Side-chain recognition between a minibinder and a Panacea domain protein

The target is an antitoxin SocA-like Panacea domain-containing protein from Bacillota, and the sequence used may represent a single domain of it. Its binding site consists mostly of loops, bordered by a few helical residues.

Target sequence: MGYNISVRGGVIMSNMMNFAEHIIAVANNNDKFITNLQLQKVMYFSMKTVNADKKFLQNLYDEPFKVWRYGPVVKSVYDKYKIFVSSPIIAQAEIVEDYNIFNDEILKFLDENPFDLVNRSHKEKKWKDNKYKIVFSTSDIEYSLEDVRINNV

Starting binder, a helical miniprotein of 88 residues: MTDEEKIEIASKYHFRLMEAERKGEPKDELFAEFKAFASSVGTGAIREQLEEKLAIAKQYKTKNILIVEKILIEMLEVLDEVEARKRQ

A model of the two together, with the target as the first chain:
Amino acid sequence: MGYNISVRGGVIMSNMMNFAEHIIAVANNNDKFITNLQLQKVMYFSMKTVNADKKFLQNLYDEPFKVWRYGPVVKSVYDKYKIFVSSPIIAQAEIVEDYNIFNDEILKFLDENPFDLVNRSHKEKKWKDNKYKIVFSTSDIEYSLEDVRINNV
Amino acid sequence: MTDEEKIEIASKYHFRLMEAERKGEPKDELFAEFKAFASSVGTGAIREQLEEKLAIAKQYKTKNILIVEKILIEMLEVLDEVEARKRQ
Repeated sequence: MGYNISVRGGVIMSNMMNFAEHIIAVANNNDKFITNLQLQKVMYFSMKTVNADKKFLQNLYDEPFKVWRYGPVVKSVYDKYKIFVSSPIIAQAEIVEDYNIFNDEILKFLDENPFDLVNRSHKEKKWKDNKYKIVFSTSDIEYSLEDVRINNV
Repeated sequence: MTDEEKIEIASKYHFRLMEAERKGEPKDELFAEFKAFASSVGTGAIREQLEEKLAIAKQYKTKNILIVEKILIEMLEVLDEVEARKRQ
């Protein structure tokens, strides 16, 4: 699988941003709402739990999760949807065919309480070891793909 | 209370109203709480944000976004009630 770059309005989007839009599109197509917090947690836990080739996930993971107060967050994705604050994201979004392998995981985690997912991420060694570096709810501490995939519980 | 704080709390009411709608639960108490909140802190910043979100929602016709739009309209009607009483 080659690197998948999508250009929208003359702007090159990361694969992780395209994955975020895929998740929003899946939510829209299933008549579900999704908030920014849910989006971040669904992205994280779908990537953690999916049965997929390591090389595929390495190509997808071109922008990292960071250690934030409410768990792992991809900053560019957060910034794009922060206008909605904690209310549902309202956006047109496109399915990315290569990411349909995530759809069962996406729908499963979208149905879970997002604060339960936050608490689950807080139990992980990566978050616990780095939470003291969080200043005003954010940090620049990055999850590696290995960090995301370790302890699939 | 800053405008940012008002907007954050109003957005949490929107989320809670959406959850109640999804579950088929009554929203009467949530709307009453939101009304009391808006009465206490003022409506201007909250209205501006809700109207911005409504303008975005009107661009789409998927069932989920139509429900988001419906709830935004109902929240704006609560603000109309608060504003009408202050003019008395």

One part of the target's site runs from Ile83 to Gln92, mixing the nonpolar Phe84, Val85, Pro88 and Ile90 with the polar Ser86 and Ser87. The other includes Asn28, Asp31, Lys32, Phe33 and Thr35. The binder meets them with helices 1, 3 and 4 and the loop before helix 4.

All structures here, and all judgments of stronger, weaker or unchanged binding, are computed rather than measured. Each trial mutates the best design so far and is compared with it.

1. The bottom line on methionine 18 to tyrosine with valine 68 to tryptophan is much poorer predicted binding. The original residues, on helices 1 and 4, both touch target Pro88, with Met18 also reaching target Phe33 and Val68 target Ile90. The variant cannot be placed reliably on the target. Large rings may crowd this area, but neither mutation can be blamed alone.

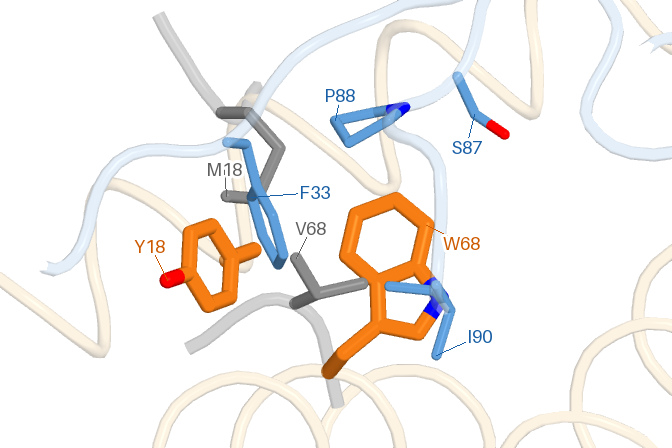
Methionine 18 to tyrosine and valine 68 to tryptophan near target Phe33, Pro88 and Ile90, with old side chains gray, new ones orange and target residues blue. Throughout, dashed lines are the polar contacts of just the one model drawn; only those that persist from model to model count as bonds in the text.

2. In silico, phenylalanine 15 to valine should lower affinity for the target. The ring extends from helix 1 to target Phe33 and Thr35. A short, branched valine probably cannot fill the same space, although the variant's binding geometry is too uncertain to show this.

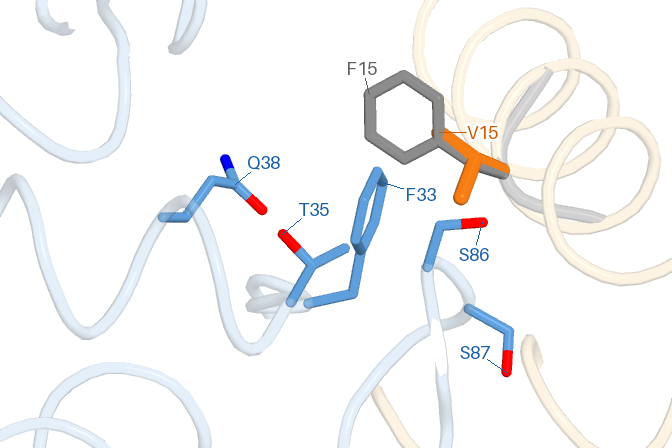
Phenylalanine 15 to valine, laid onto the earlier design's pose, near target Phe33 and Thr35.

3. This trial concerns isoleucine 7 to arginine, and predicted binding worsens. Ile7, on helix 1, only grazes target Val85, and no dependable model of the new complex emerges. A charge may be unwelcome beside that nonpolar side chain, but so light a contact explains little.

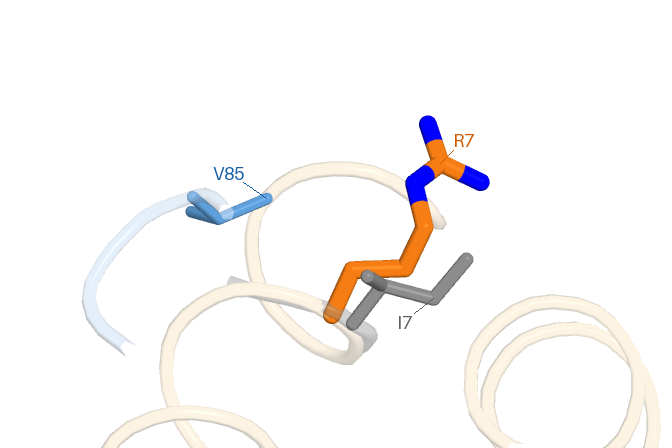
Isoleucine 7 to arginine beside target Val85.

4. The binder is changed from tyrosine 60 to threonine, and the computed outcome is a decline in binding. From the loop, tyrosine lies against target Ile90, Ala91 and Gln92 and hydrogen-bonds to the Gln92 backbone. Threonine still meets Ala91 and Gln92 but loses Ile90 and the bond. Its shorter reach is a plausible cause, though contacts also shift around target Phe33 and Asp31.

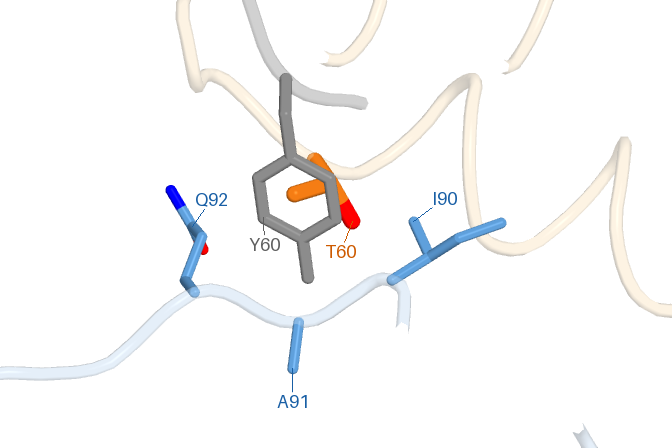
Tyrosine 60 to threonine beside target Ile90, Ala91 and Gln92.

5. With lysine 12 to arginine, predicted binding is on par with the best design so far. Either side chain merely brushes target Ser86 from helix 1, and the positive charge is preserved. The starting design stays in place.

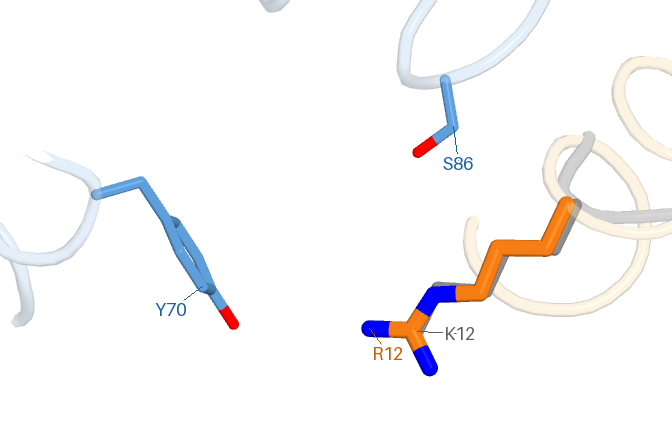
Lysine 12 to arginine near target Tyr70 and Ser86.

6. For phenylalanine 15 to asparagine with lysine 63 to glutamine, the direction of predicted binding is steeply downward. The mutations remove the ring that meets target Phe33 and Thr35 and the positive charge on helix 4 beside target Asp31. Either loss could matter, and there is no trustworthy bound structure to help separate them.

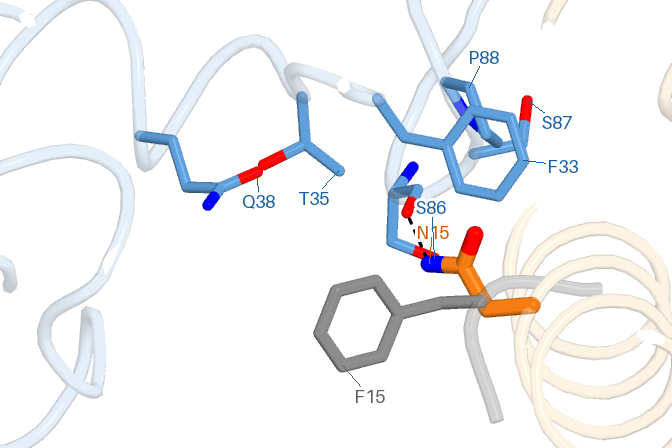
Phenylalanine 15 to asparagine near target Phe33, Thr35 and Pro88.

7. The bottom line on histidine 14 to tyrosine is far poorer computed binding. His14, on helix 1, rests against target Ser87 and Pro88. The longer tyrosine may not fit against this loop, though how the variant would sit remains unresolved.

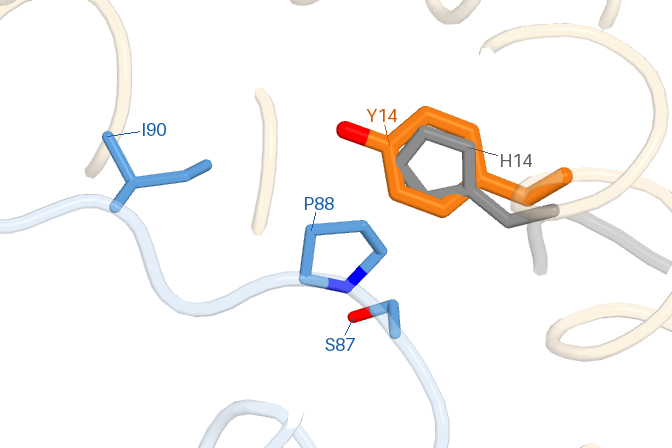
Histidine 14 to tyrosine near target Ser87, Pro88 and Ile90.

8. In silico, methionine 18 to leucine should leave affinity about the same. Leucine keeps the contacts with target Phe33 and Pro88. Around it, binder Arg22 and Asn64 replace binder Phe15 and Glu19 against Phe33. One medium-sized nonpolar residue seems to serve as well as the other, and the mutation is not kept.

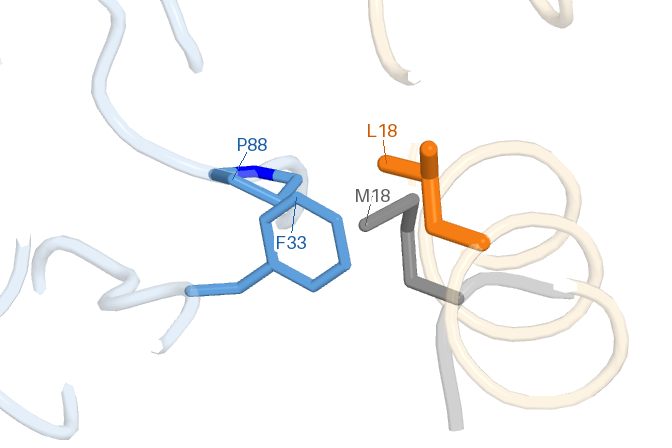
Methionine 18 to leucine beside target Phe33 and Pro88.

9. This trial concerns glutamate 52 to isoleucine with valine 68 to isoleucine, and predicted binding improves. On helix 3, Ile52 touches target Ile83 more lightly than glutamate does, but removes a charge from beside it. Ile68 keeps valine's contacts with target Pro88 and Ile90, and its extra carbon may fill the space better. Their separate contributions are unknown, and both are carried forward.

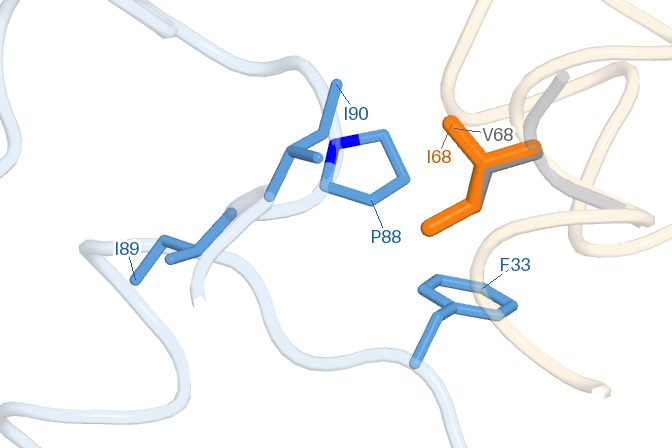
Valine 68 to isoleucine near target Phe33, Pro88 and Ile90.

10. Two changes are made, methionine 18 to leucine and threonine 62 to serine, and the outcome is essentially no change in modelled binding. Leucine again meets target Phe33 and Pro88. In the loop, Ser62 skims target Gln92, whereas threonine has no lasting contact. A salt bridge appears between binder Lys63 and target Asp31, but other contacts are lost. Neither mutation is kept.

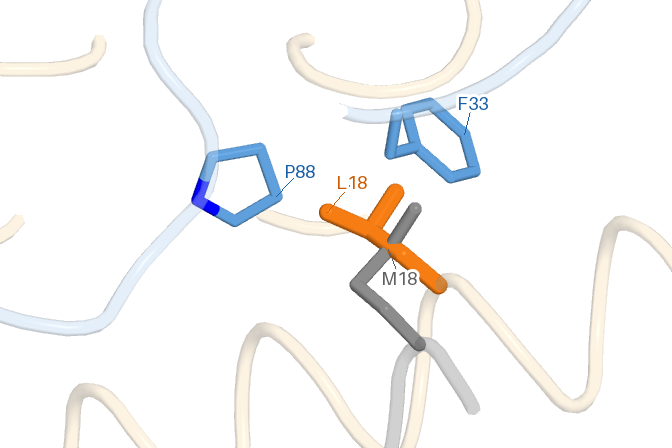
Methionine 18 to leucine with target Phe33 and Pro88.

11. With phenylalanine 15 to asparagine alone, binding is expected to be much looser than in the best design so far. Firm contact with target Phe33 and Thr35 gives way to glancing contact with Thr35 and Ser86 through Pro88. Helix 4 gains contacts with Phe33, apparently without compensating. Together with the valine result, this suggests that position 15 needs a large nonpolar surface.

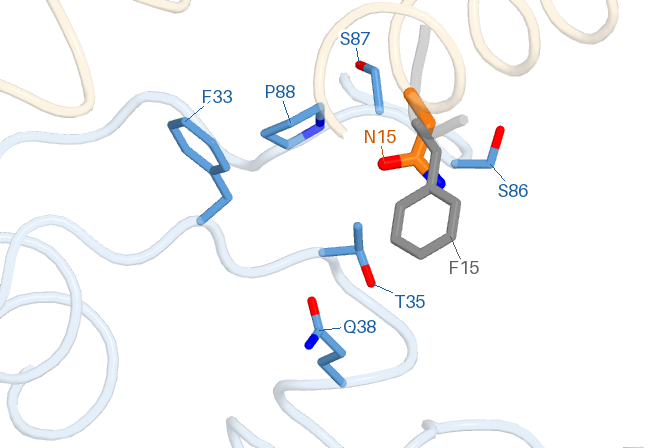
Phenylalanine 15 to asparagine among target Phe33, Thr35, Ser86, Ser87 and Pro88.

12. For histidine 14 to phenylalanine, predicted binding moves sharply downward. The new ring still lies on target Ser87 and Pro88, while other contacts rearrange and binder Asn64 loses its hydrogen bond to target Asn28. Since tyrosine also fares badly, histidine's smaller ring and polar nitrogens probably suit Ser87 better than a six-membered ring does.

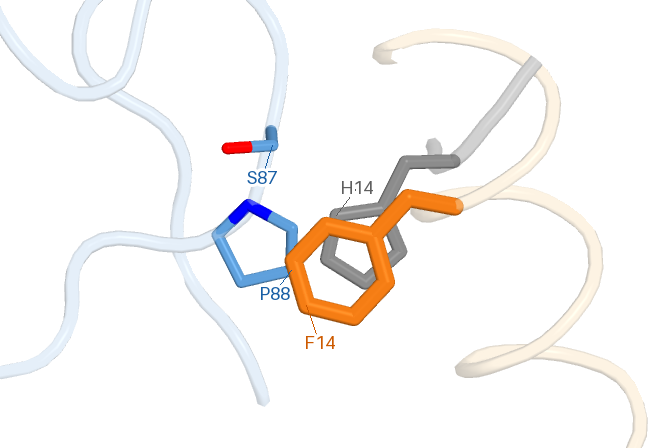
Histidine 14 to phenylalanine beside target Ser87 and Pro88.

13. The bottom line on isoleucine 65 to arginine is much weaker predicted binding. Ile65, on helix 4, sits against target Ile90, whereas arginine finds no stable partner on the target. Nearby, binder Asn64 loses target Asn28 and Asp31, and binder Ile68 loses target Pro88. A long, charged residue in this nonpolar position seems to unsettle its neighbours too.

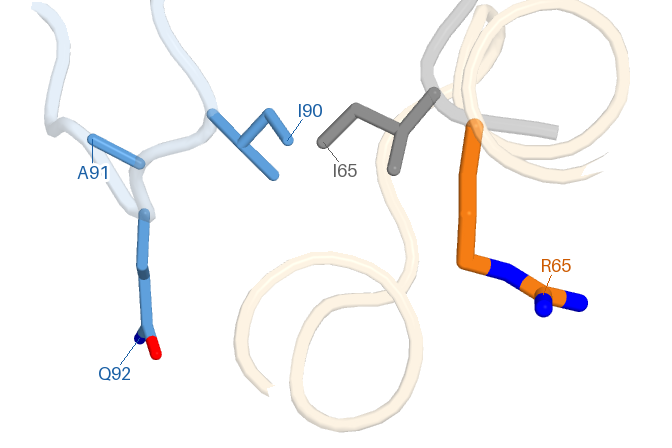
Isoleucine 65 to arginine near target Ile90, Ala91 and Gln92.

14. In silico, lysine 53 to leucine should raise affinity greatly. Lysine, on helix 3, lies against target Phe84 and hydrogen-bonds to target Ser87; leucine keeps only the Phe84 contact. Meanwhile binder Glu8 and Ser11 gain hydrogen bonds to target Ser86, and binder Asn64 reaches target Phe33. Covering the Phe84 ring without burying a charge probably outweighs the lost bond. Leu53 joins the best design so far.

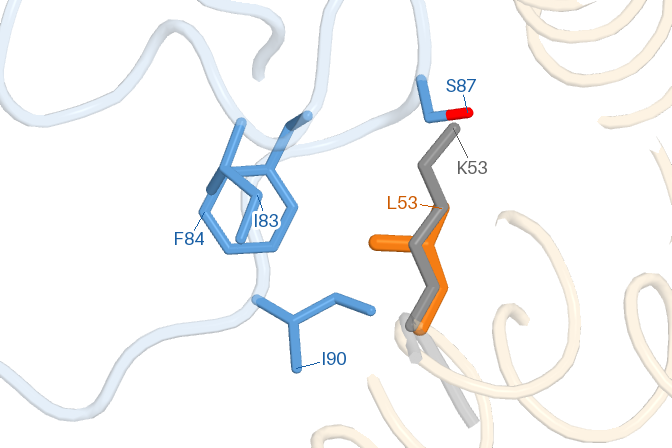
Lysine 53 to leucine near target Ile83, Phe84, Ser87 and Ile90.

15. This trial concerns serine 11 to glutamine, and computed binding worsens severely. Ser11, on helix 1, nestles against target Val85 and Ser86 and hydrogen-bonds to the Ser86 backbone. Glutamine is also polar but is presumably too long for so close an approach. No reliable placement of the variant is available to confirm this.

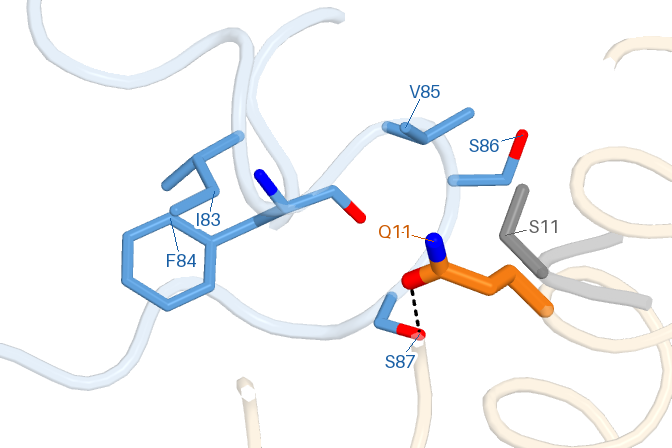
Serine 11 to glutamine beside the target segment from Ile83 to Ser87.

16. The binder is changed from leucine 53 to valine and from alanine 57 to tryptophan, and the outcome is a large decline in predicted binding. These helix 3 positions keep their respective target partners, Phe84 and Ile90, but binder Ile65 loses contact with Ile90. Tryptophan may displace it, or valine may cover Phe84 less well; the trial cannot distinguish the two.

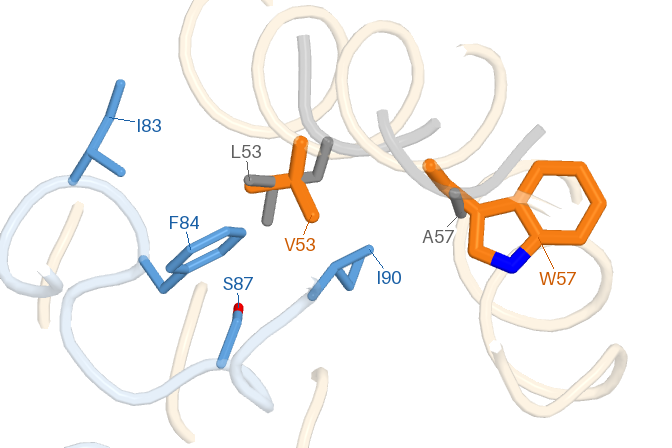
Leucine 53 to valine and alanine 57 to tryptophan near target Phe84 and Ile90.

17. With methionine 18 to alanine, binding is expected to be tighter than in the best design so far. Alanine still touches target Phe33 but no longer reaches target Pro88, so the contacts alone do not explain the gain. A small, helix-favoring residue may let helix 1 settle more easily against Phe33. Ala18 is carried forward.

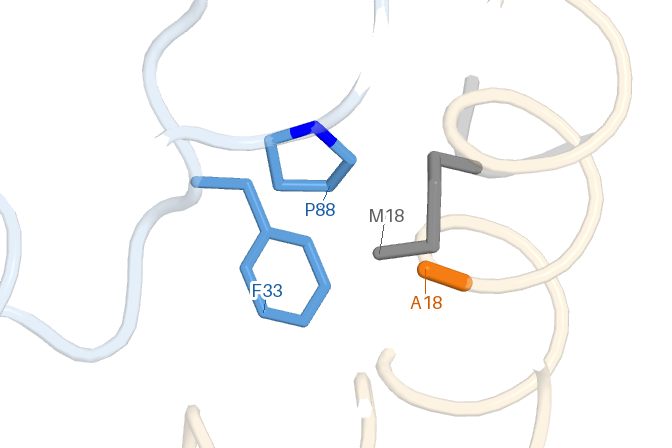
Methionine 18 to alanine beside target Phe33 and Pro88.

18. For arginine 22 to glutamine, predicted binding stays roughly level. From helix 1, both residues hydrogen-bond to the backbone of target Asp31 and lean on target Phe33, although binder Glu19 loses its Phe33 contact in the variant. A long hydrogen-bond donor seems sufficient here, charged or not. Arg22 is retained.

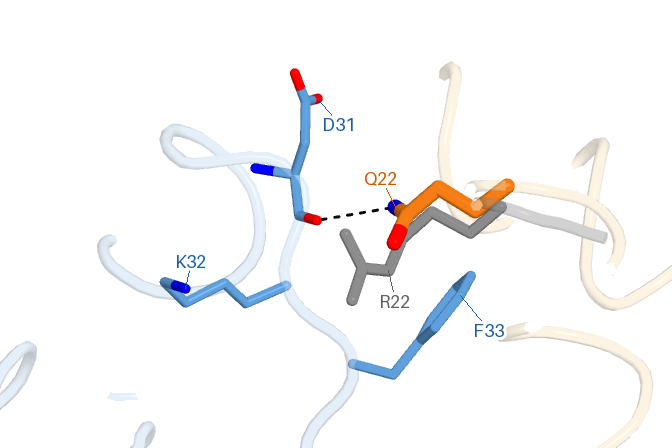
Arginine 22 to glutamine near target Asp31, Lys32 and Phe33.

The best design overall is that of trial 17, which is predicted to bind far better than the start. It combines methionine 18 to alanine, glutamate 52 to isoleucine, lysine 53 to leucine and valine 68 to isoleucine, and its interface is modelled with confidence.

Final sequence: MTDEEKIEIASKYHFRLAEAERKGEPKDELFAEFKAFASSVGTGAIREQLEILLAIAKQYKTKNILIIEKILIEMLEVLDEVEARKRQ

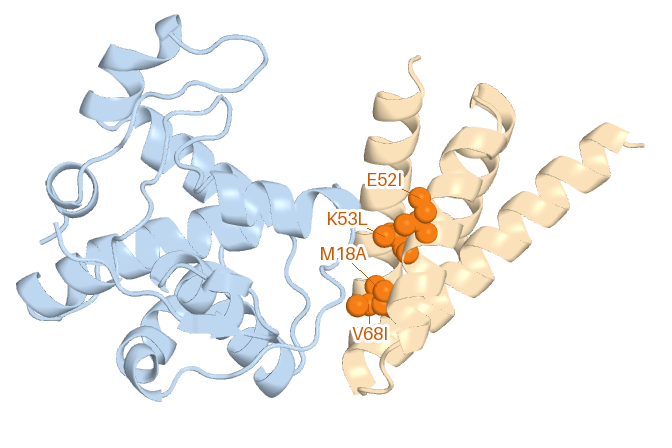
The whole final complex, with the target pale blue, the binder pale orange and side chains that differ from the start as orange spheres.

Against this target, the predictions favor medium-sized aliphatic side chains on helices 3 and 4. Leu53 over target Phe84 gives the largest gain, Ile65 is worth keeping against target Ile90, and Ile52 and Ile68 are supported as a pair. In the loop, Tyr60 is preferred to the shorter threonine for covering target Ile90 and Gln92.

On helix 1, the predictions favor a closer match of size and polarity. Small, polar Ser11 bonds to the backbone of target Ser86, and His14 bonds to target Ser87 in the final model. Phe15 supplies a large ring against target Thr35 and Pro88, while alanine does best of the residues tried at position 18, facing target Phe33. Binder positions 12 and 22 tolerate the similar polar residues tested.

The predictions advise against arginine at binder positions 7 and 65, glutamine at 11, phenylalanine or tyrosine at 14, and smaller residues at 15. Bulky aromatics at 18, 57 and 68 are also suspect, although each is tested only alongside another mutation.